A binder for this site on the GatB/YqeY domain-containing protein must cover exposed nonpolar side chains on a largely helical surface while accommodating the acidic and basic residues around them. All structures and binding effects described here are computed, not measured.

Target sequence: MSLKDRLLNDMKESMKNKDKDRLSVIRMARAAILNAEKEKMRELEEGEVIEVLAREVKQRKESLPEFEKGNRPDLVEKIQREIDVLMEYLPKQLTETEIEDIVRQTIMELGANSLKDMGKVMGKLMPQLKGRADGSLVNKIVKQLLQ

Starting design, a 94-residue minibinder: MSLYQAIVQRVENHDVTDAEIDRLVAIYFPDKFEEAVEREAERGGGGRRGERRRGSRRSSRYEEEVEEARRFRRFLKFLKKKKKEEKALERELQ

Modelled complex:
Amino acid sequence: MSLKDRLLNDMKESMKNKDKDRLSVIRMARAAILNAEKEKMRELEEGEVIEVLAREVKQRKESLPEFEKGNRPDLVEKIQREIDVLMEYLPKQLTETEIEDIVRQTIMELGANSLKDMGKVMGKLMPQLKGRADGSLVNKIVKQLLQ
Amino acid sequence: MSLYQAIVQRVENHDVTDAEIDRLVAIYFPDKFEEAVEREAERGGGGRRGERRRGSRRSSRYEEEVEEARRFRRFLKFLKKKKKEEKALERELQ
């Protein structure tokens, strides 16, 4: 049921199906998770696993313009397929309205009332929102609501 | 074949080191790569602004090219990472 369990099971299934592209992506995701666990000297929490996967997506999205500059549509297509695989493991992205509702509730729970509380609010929010929301949008909404 | 394509192909087809990647970026962006690296190493907390002359000020186009060099460097490192994983996968499936 965990993302780490799903990745392991899907890796085995990809090996059985001889799906090299899917297998490569899953192995890179699992390696990134293991490296992060080694750095922290503990297992990652589910939100941290999501953050690692979101980072893998970001790296690939950043590479697309470079492959286009190199006139490599074959690699653009391959990278897009890899992004699609990684997105299967990321949660549904929150809408701006959903983010705002969560921010309002967190501000109320903490009794936050000014920009001095910004760090406290962000610290409570970010574990809940990892991989589901754009950090810059969350920051903007928190600022708007604490002013 | 363009210089850009030749550099990308070299990273795709050979085991290059991070130092080789830096040299390839410097070939393609000769003045901008060194500034990007120097800015990372130079952490003087705001620097020495009073000595900057008008002729030495960076334009927005110059800053865009420095960022292009940084993006290209990250891109080549990403290619290296993918090549290593594909090679490791290929050995596992033999």

The binder meets the target through its first and fourth helices. Mutations always refer to the binder and are made on the best design so far, initially the starting design.

## Design 1

Per the model, binding after Glu12Gly + Phe75Leu + Leu93Phe falls sharply relative to the start. Originally, Glu12 pairs with target Arg72, Phe75 covers target Ser63, Glu66 and Phe67, and Leu93 meets target Lys20 and Leu23. The variant cannot be placed reliably, but losing both a charge pair and the ring at position 75 is a plausible cause.

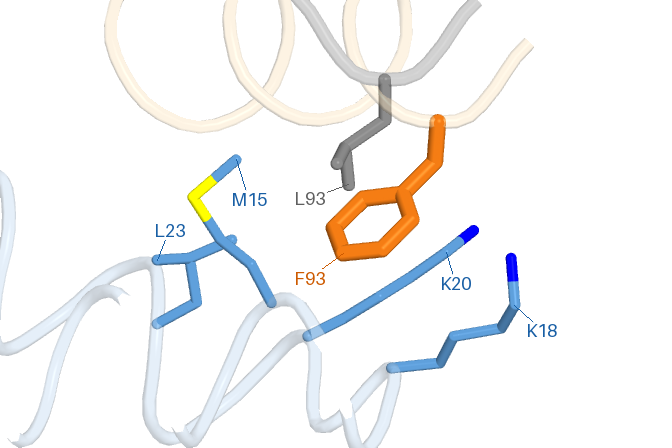
Leu93Phe, with the old side chain gray and the new one orange, near target Lys20 and Leu23 in blue. Each close-up shows one of several predicted models, with close polar atoms joined by dashes; a bond that most other predictions lack is treated as absent in the text.

## Design 2

One would expect the Lys81Asp + Glu86Gly variant to bind far more weakly than the start. Lys81 and Glu86 form salt bridges with target Glu56 and Lys78, respectively. The new arrangement is uncertain, but aspartate may repel target Glu56, and glycine may loosen the fourth helix.

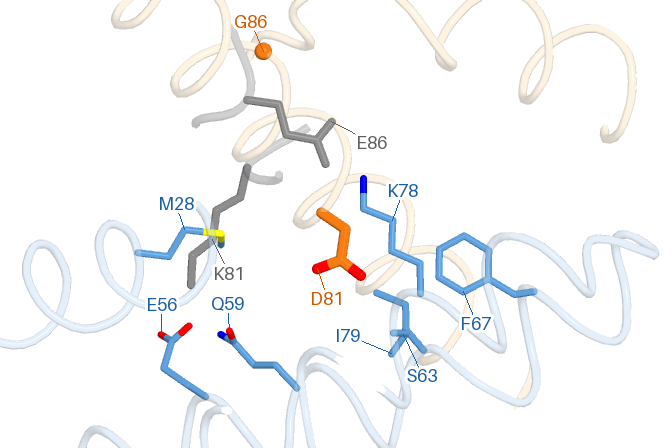
Lys81Asp + Glu86Gly, laid onto the earlier pose, near target Glu56, Gln59 and Lys78.

## Design 3

Phe78Met + Glu92Asp is predicted to be strongly unfavorable. Phe78 rests against target Gln59, Arg60, Ser63 and Ile79, while Glu92 pairs with target Arg27. Methionine lacks the flat ring and aspartate has less reach, though no dependable structure shows which matters.

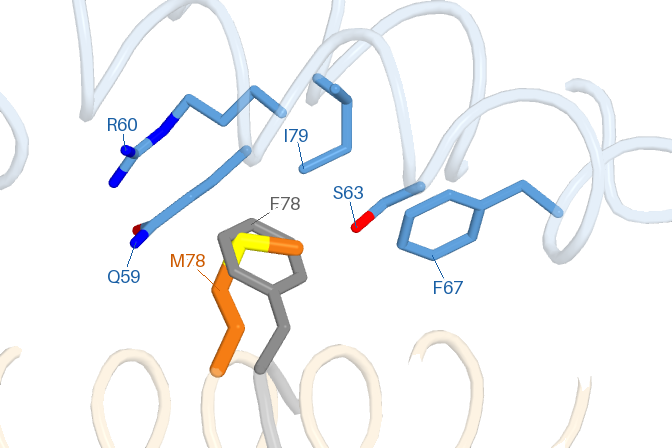
Phe78Met near target Gln59, Arg60, Ser63 and Ile79.

## Design 4

Modelled binding after Gln5Ser + Glu12Tyr declines from the start. On the first helix, Gln5 hydrogen-bonds to the backbone of target Gly70. Serine may be too short for this, and tyrosine cannot form the salt bridge to target Arg72; the new contacts remain unresolved.

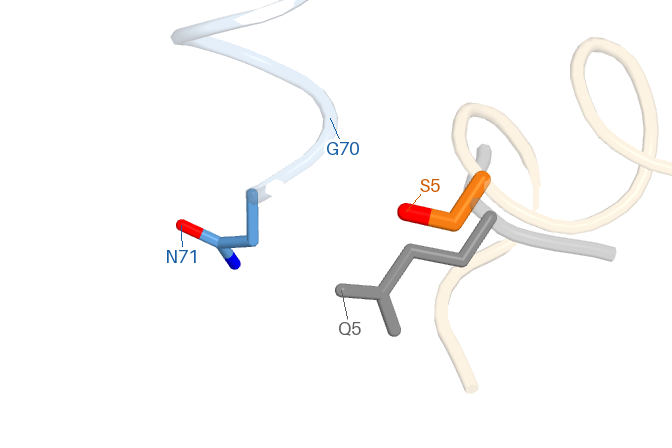
Gln5Ser beside target Gly70 and Asn71.

## Design 5

The Tyr4His + Phe78Val variant is expected to bind much more weakly than the start. Tyr4 hydrogen-bonds to both the side chain and backbone of target Glu66. With no trustworthy placement, one can only infer that histidine misses these bonds or that valine covers too little of the target helix.

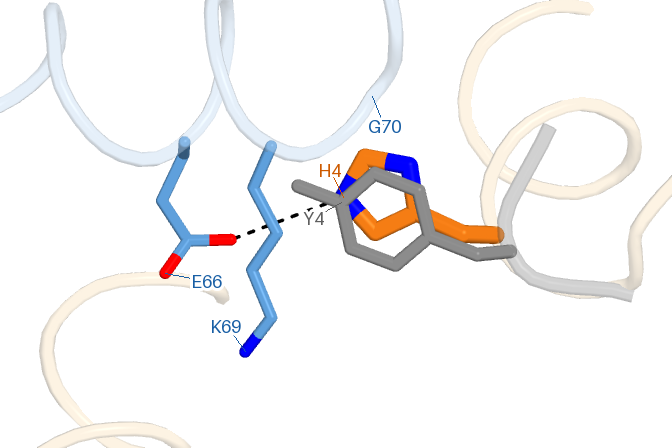
Tyr4His beside target Glu66, Lys69 and Gly70.

## Design 6

Glu12Phe + Phe75Met + Glu86Gln is computed to be unfavorable. It removes the charges paired with target Arg72 and Lys78, along with the ring against target Phe67. Any of these losses could contribute, and the bound geometry is unclear.

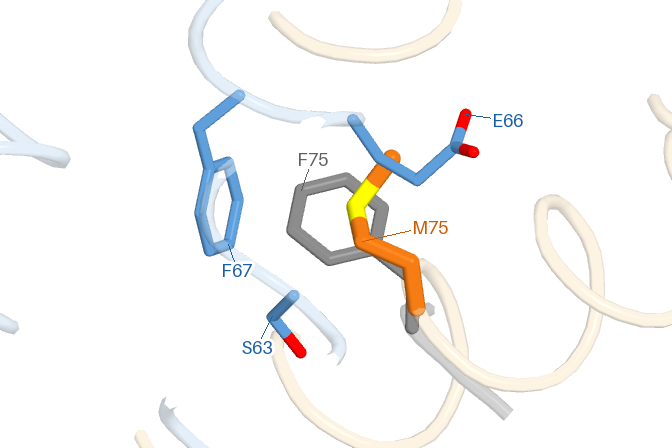
Phe75Met near target Ser63, Glu66 and Phe67.

## Design 7

Predicted binding after Phe75Ile + Glu85Leu + Leu89Asp drops steeply, so the starting design remains the best so far. Glu85 originally touches target Met28, and Leu89 lies against target Leu23, Ser24 and Arg27. No convincing complex emerges; placing a charge at leucine's packing site may compound the loss of Phe75.

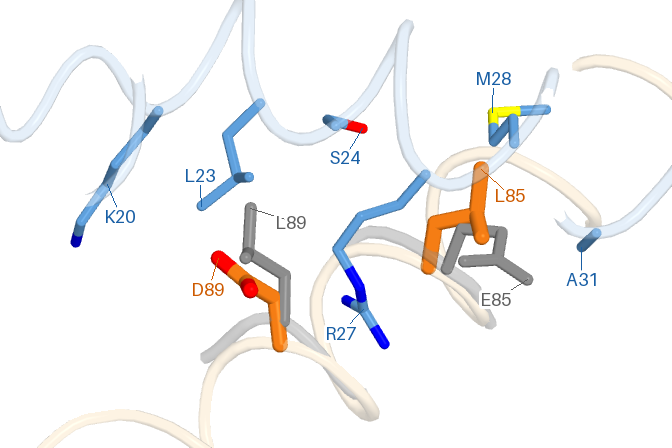
Glu85Leu + Leu89Asp, laid onto the earlier pose, near target Leu23, Arg27 and Met28.

## Design 8

One would expect the Leu79Phe + Leu93Glu variant to bind far more tightly than the start. Phe79 keeps leucine's contact with target Phe67, perhaps improving it through ring-to-ring packing. Glu93 gives up the contacts with target Lys20 and Leu23 and has no consistent partner here. Their contributions cannot be separated, and both mutations are carried forward.

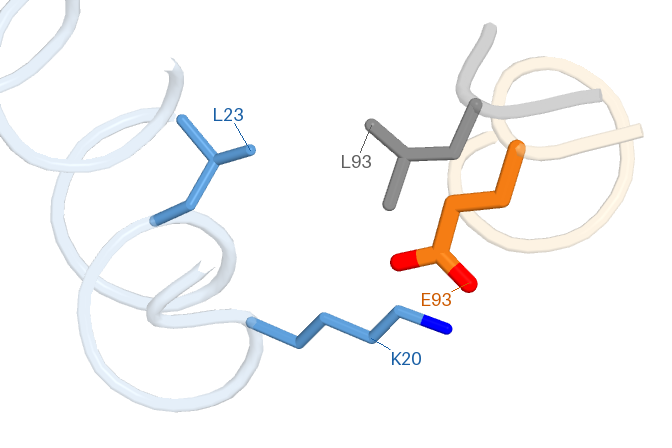
Leu93Glu near target Lys20 and Leu23.

## Design 9

Tyr4Arg + Gln5Glu + Lys81Arg is predicted to be favorable relative to design 8. Arg4 keeps the hydrogen bond to the backbone of target Glu66 and forms a salt bridge with its side chain, a possible source of the gain. Glu5 loses the hydrogen bond to target Gly70. Arg81 still pairs with target Glu56 and adds a hydrogen bond to target Gln59, despite approaching the target's positive Arg60. All three mutations are kept.

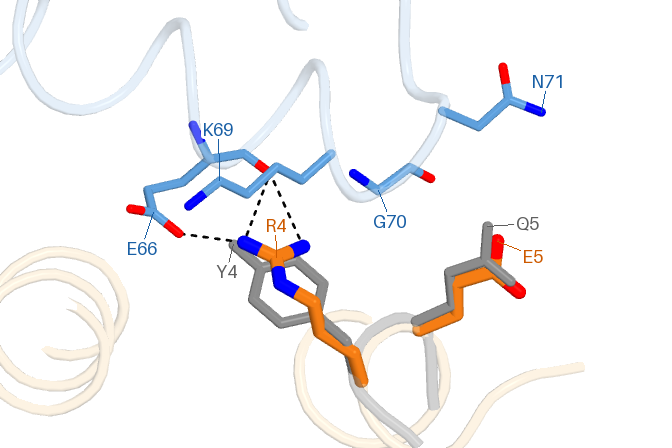
Tyr4Arg + Gln5Glu beside target Glu66, Lys69, Gly70 and Asn71.

## Design 10

Per the model, binding after Glu12Asn + Phe72Ile moves far below that of design 9. Asn12 loses the salt bridge to target Arg72, and Ile72 loses a glancing contact with target Glu66. The binder also shifts, breaking Arg4's hydrogen bond to the target backbone and parting Phe78 from target Gln59, which suggests that one or both original residues help position it.

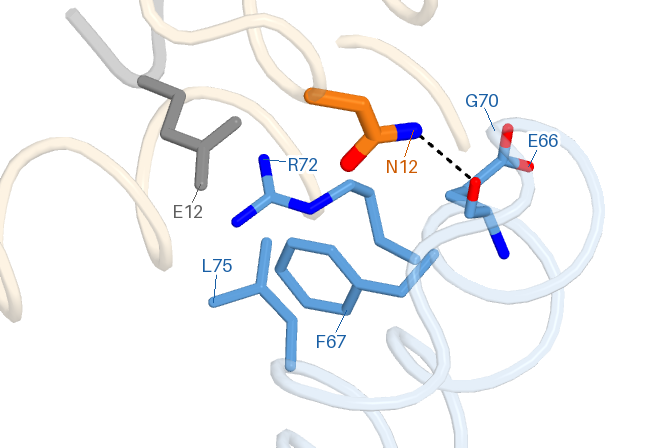
Glu12Asn near target Arg72, with the old binder laid onto the new pose.

## Design 11

The Phe78Met + Leu89Phe variant is expected to bind much more weakly than design 9. Phe89 preserves leucine's contacts with target Arg27 and Met28. Met78, however, only grazes target Ser63, where the ring also covered target Gln59 and Arg60, making this lost packing the likelier cause.

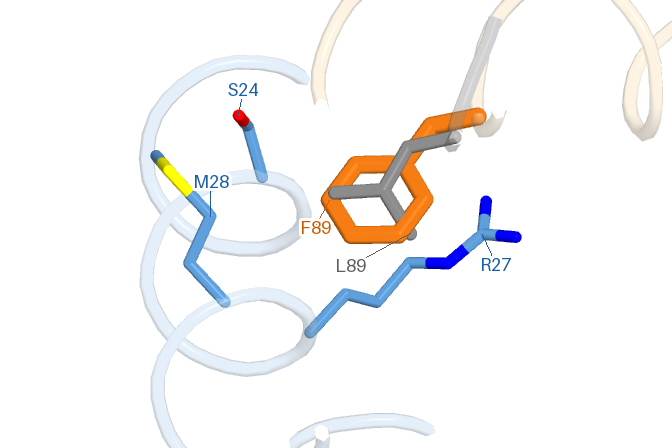
Leu89Phe near target Ser24, Arg27 and Met28.

## Design 12

Val8Ile + Glu85Ala is computed to be favorable relative to design 9. Val8 has no stable partner, whereas the larger isoleucine reaches target Phe67, plausibly extending the nonpolar cluster around that ring. Ala85 gives up only a marginal contact with target Met28. Elsewhere, Arg4 and Glu5 settle against target Gly70, although Arg4 loses its hydrogen bond to the target backbone. This becomes the best design so far.

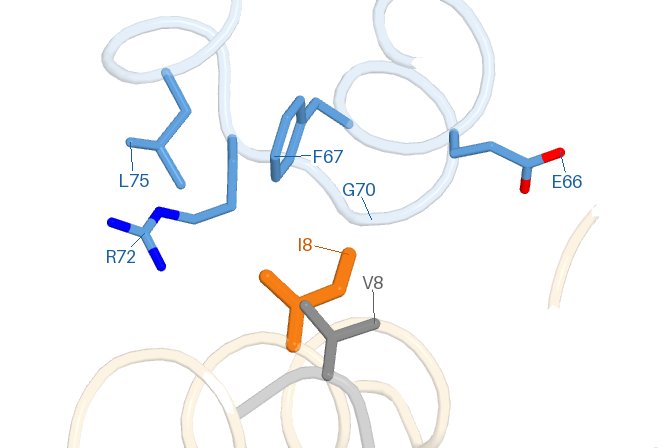
Val8Ile near target Phe67, Gly70 and Leu75.

## Design 13

Modelled binding after Ile8Leu + Phe78Met + Arg81Glu moves downward from design 12. Leu8 meets target Gly70 instead of Phe67, and Met78 retains only target Gln59. Glu81 loses arginine's bonds to target Glu56 and Gln59, as might be expected when an acid faces another acid. A new hydrogen bond from Glu5 to target Asn71 apparently cannot compensate.

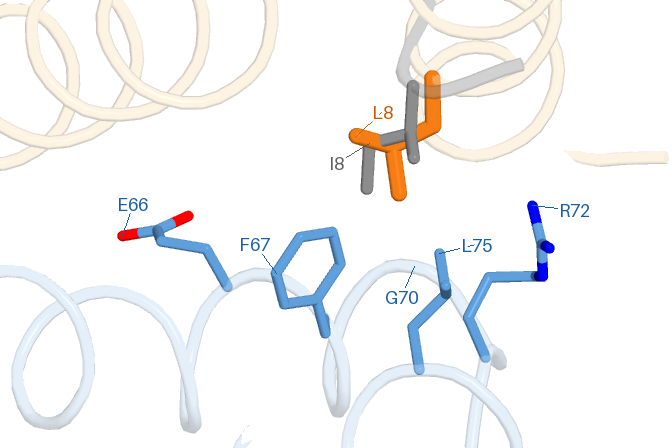
Ile8Leu near target Phe67 and Gly70.

## Design 14

One would expect the Phe78Leu + Lys82Ser variant to bind far more weakly than design 12. Lys82 lies against target Met28 and Ile79 while its charge pairs with target Glu82. Serine is probably unable to do either, and leucine removes the nearby ring, though the variant's placement is uncertain.

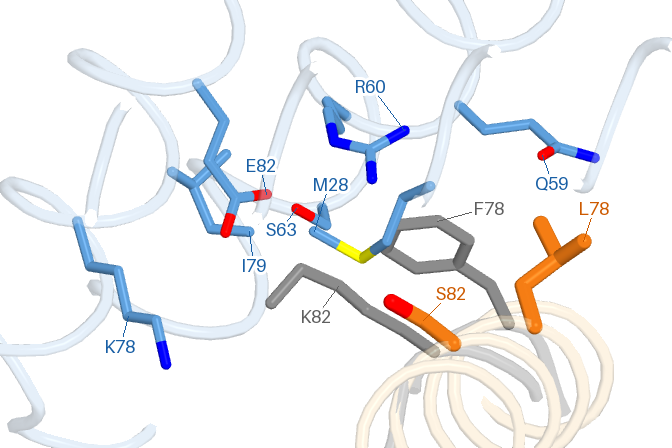
Phe78Leu + Lys82Ser, laid onto the earlier pose, near target Gln59, Ile79 and Glu82.

## Design 15

Phe79Tyr + Leu89Val + Glu92Thr is predicted to have essentially no effect, and design 12 is retained. Tyr79 still contacts target Phe67. Val89 loses target Met28 but keeps its packing and backbone hydrogen bond with target Arg27. Thr92 forfeits the salt bridge to that arginine, so this pair seems either dispensable or compensated for.

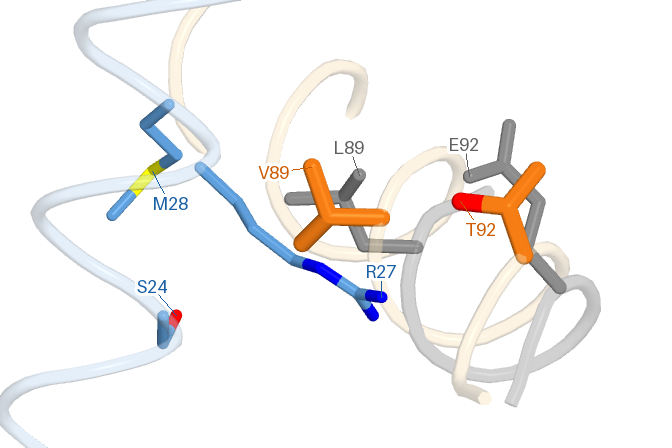
Leu89Val + Glu92Thr near target Ser24, Arg27 and Met28.

## Design 16

Computed binding after Glu5Asp + Phe78Thr + Phe79Tyr falls far below that of design 12. Asp5 and Tyr79 maintain the contacts with target Gly70 and Phe67, respectively. Suspicion therefore falls on the small, polar Thr78, which merely brushes target Gln59. Nearby, Arg81 loses its hydrogen bond to that glutamine, and Lys82 leaves target Ile79.

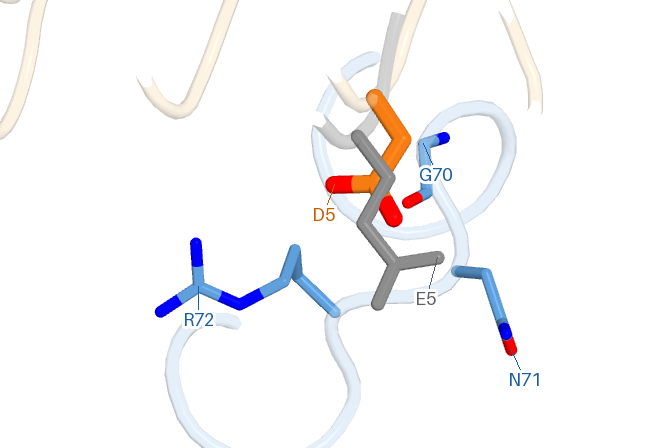
Glu5Asp beside target Gly70, Asn71 and Arg72.

## Design 17

The Phe75Gln + Phe79Ile variant is expected to bind much more weakly than design 12. Both binder rings that contact target Phe67 disappear. The replacements cannot be located with confidence, but a polar amide and a smaller branched chain probably cover it poorly.

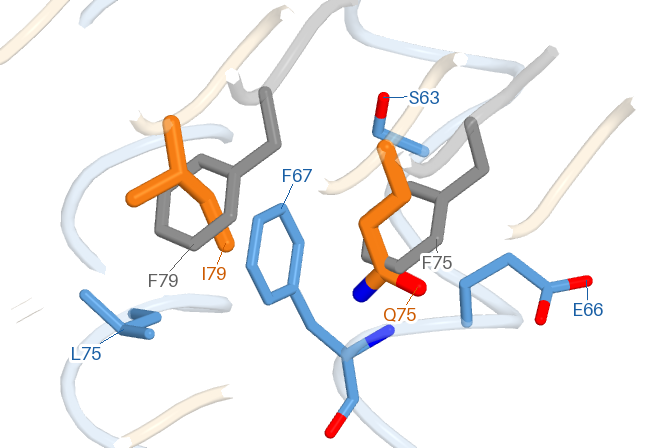
Phe75Gln + Phe79Ile near target Ser63, Glu66 and Phe67.

## Design 18

Phe75Lys + Glu86Asp + Leu89His is predicted to be strongly unfavorable relative to design 12. Charged or polar groups replace nonpolar ones against target Phe67 and Met28, and the acid paired with target Lys78 is shortened. Poorer packing is a reasonable inference, although no reliable complex confirms it.

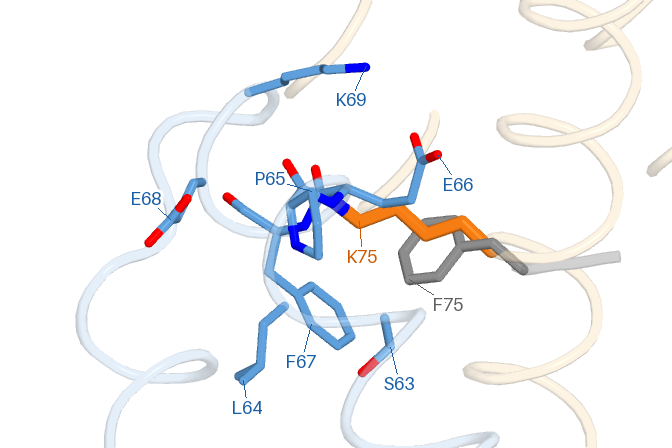
Phe75Lys, laid onto the earlier pose, near target Ser63, Glu66 and Phe67.

## What the target asks of a binder

The best overall is design 12, which carries Tyr4Arg + Gln5Glu + Val8Ile + Leu79Phe + Lys81Arg + Glu85Ala + Leu93Glu. It is predicted to bind far better than the start, with a confidently modelled interface.

Final sequence: MSLREAIIQRVENHDVTDAEIDRLVAIYFPDKFEEAVEREAERGGGGRRGERRRGSRRSSRYEEEVEEARRFRRFLKFFKRKKKAEKALEREEQ

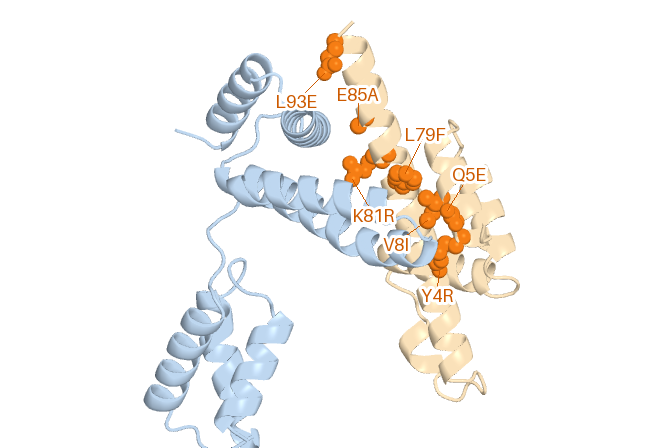
The final complex, with the target pale blue, the binder pale orange and side chains that differ from the start as orange spheres.

The predictions favor an aromatic core on the binder's fourth helix: Phe78 against target Gln59, Arg60 and Ser63, and Phe75 and Phe79 around target Phe67, joined by Ile8 from the first helix. Tyrosine appears tolerable at position 79. Farther along, a nonpolar residue at position 89 suits target Arg27 and Met28.

Around this core, they favor complementary charges. Basic residues at binder positions 4, 81 and 82 meet target Glu66, Glu56 and Glu82, respectively, and acids at 12 and 86 meet target Arg72 and Lys78. Binder Glu92 and Glu93 both pair with target Arg27 in the final complex, though position 92 seems more forgiving.

Because no mutation is tested alone, these preferences remain inferences. Within that limit, the predictions argue against replacing binder Phe75 or Phe78, removing the acid at 12, reversing the charge at 81, or making position 89 polar.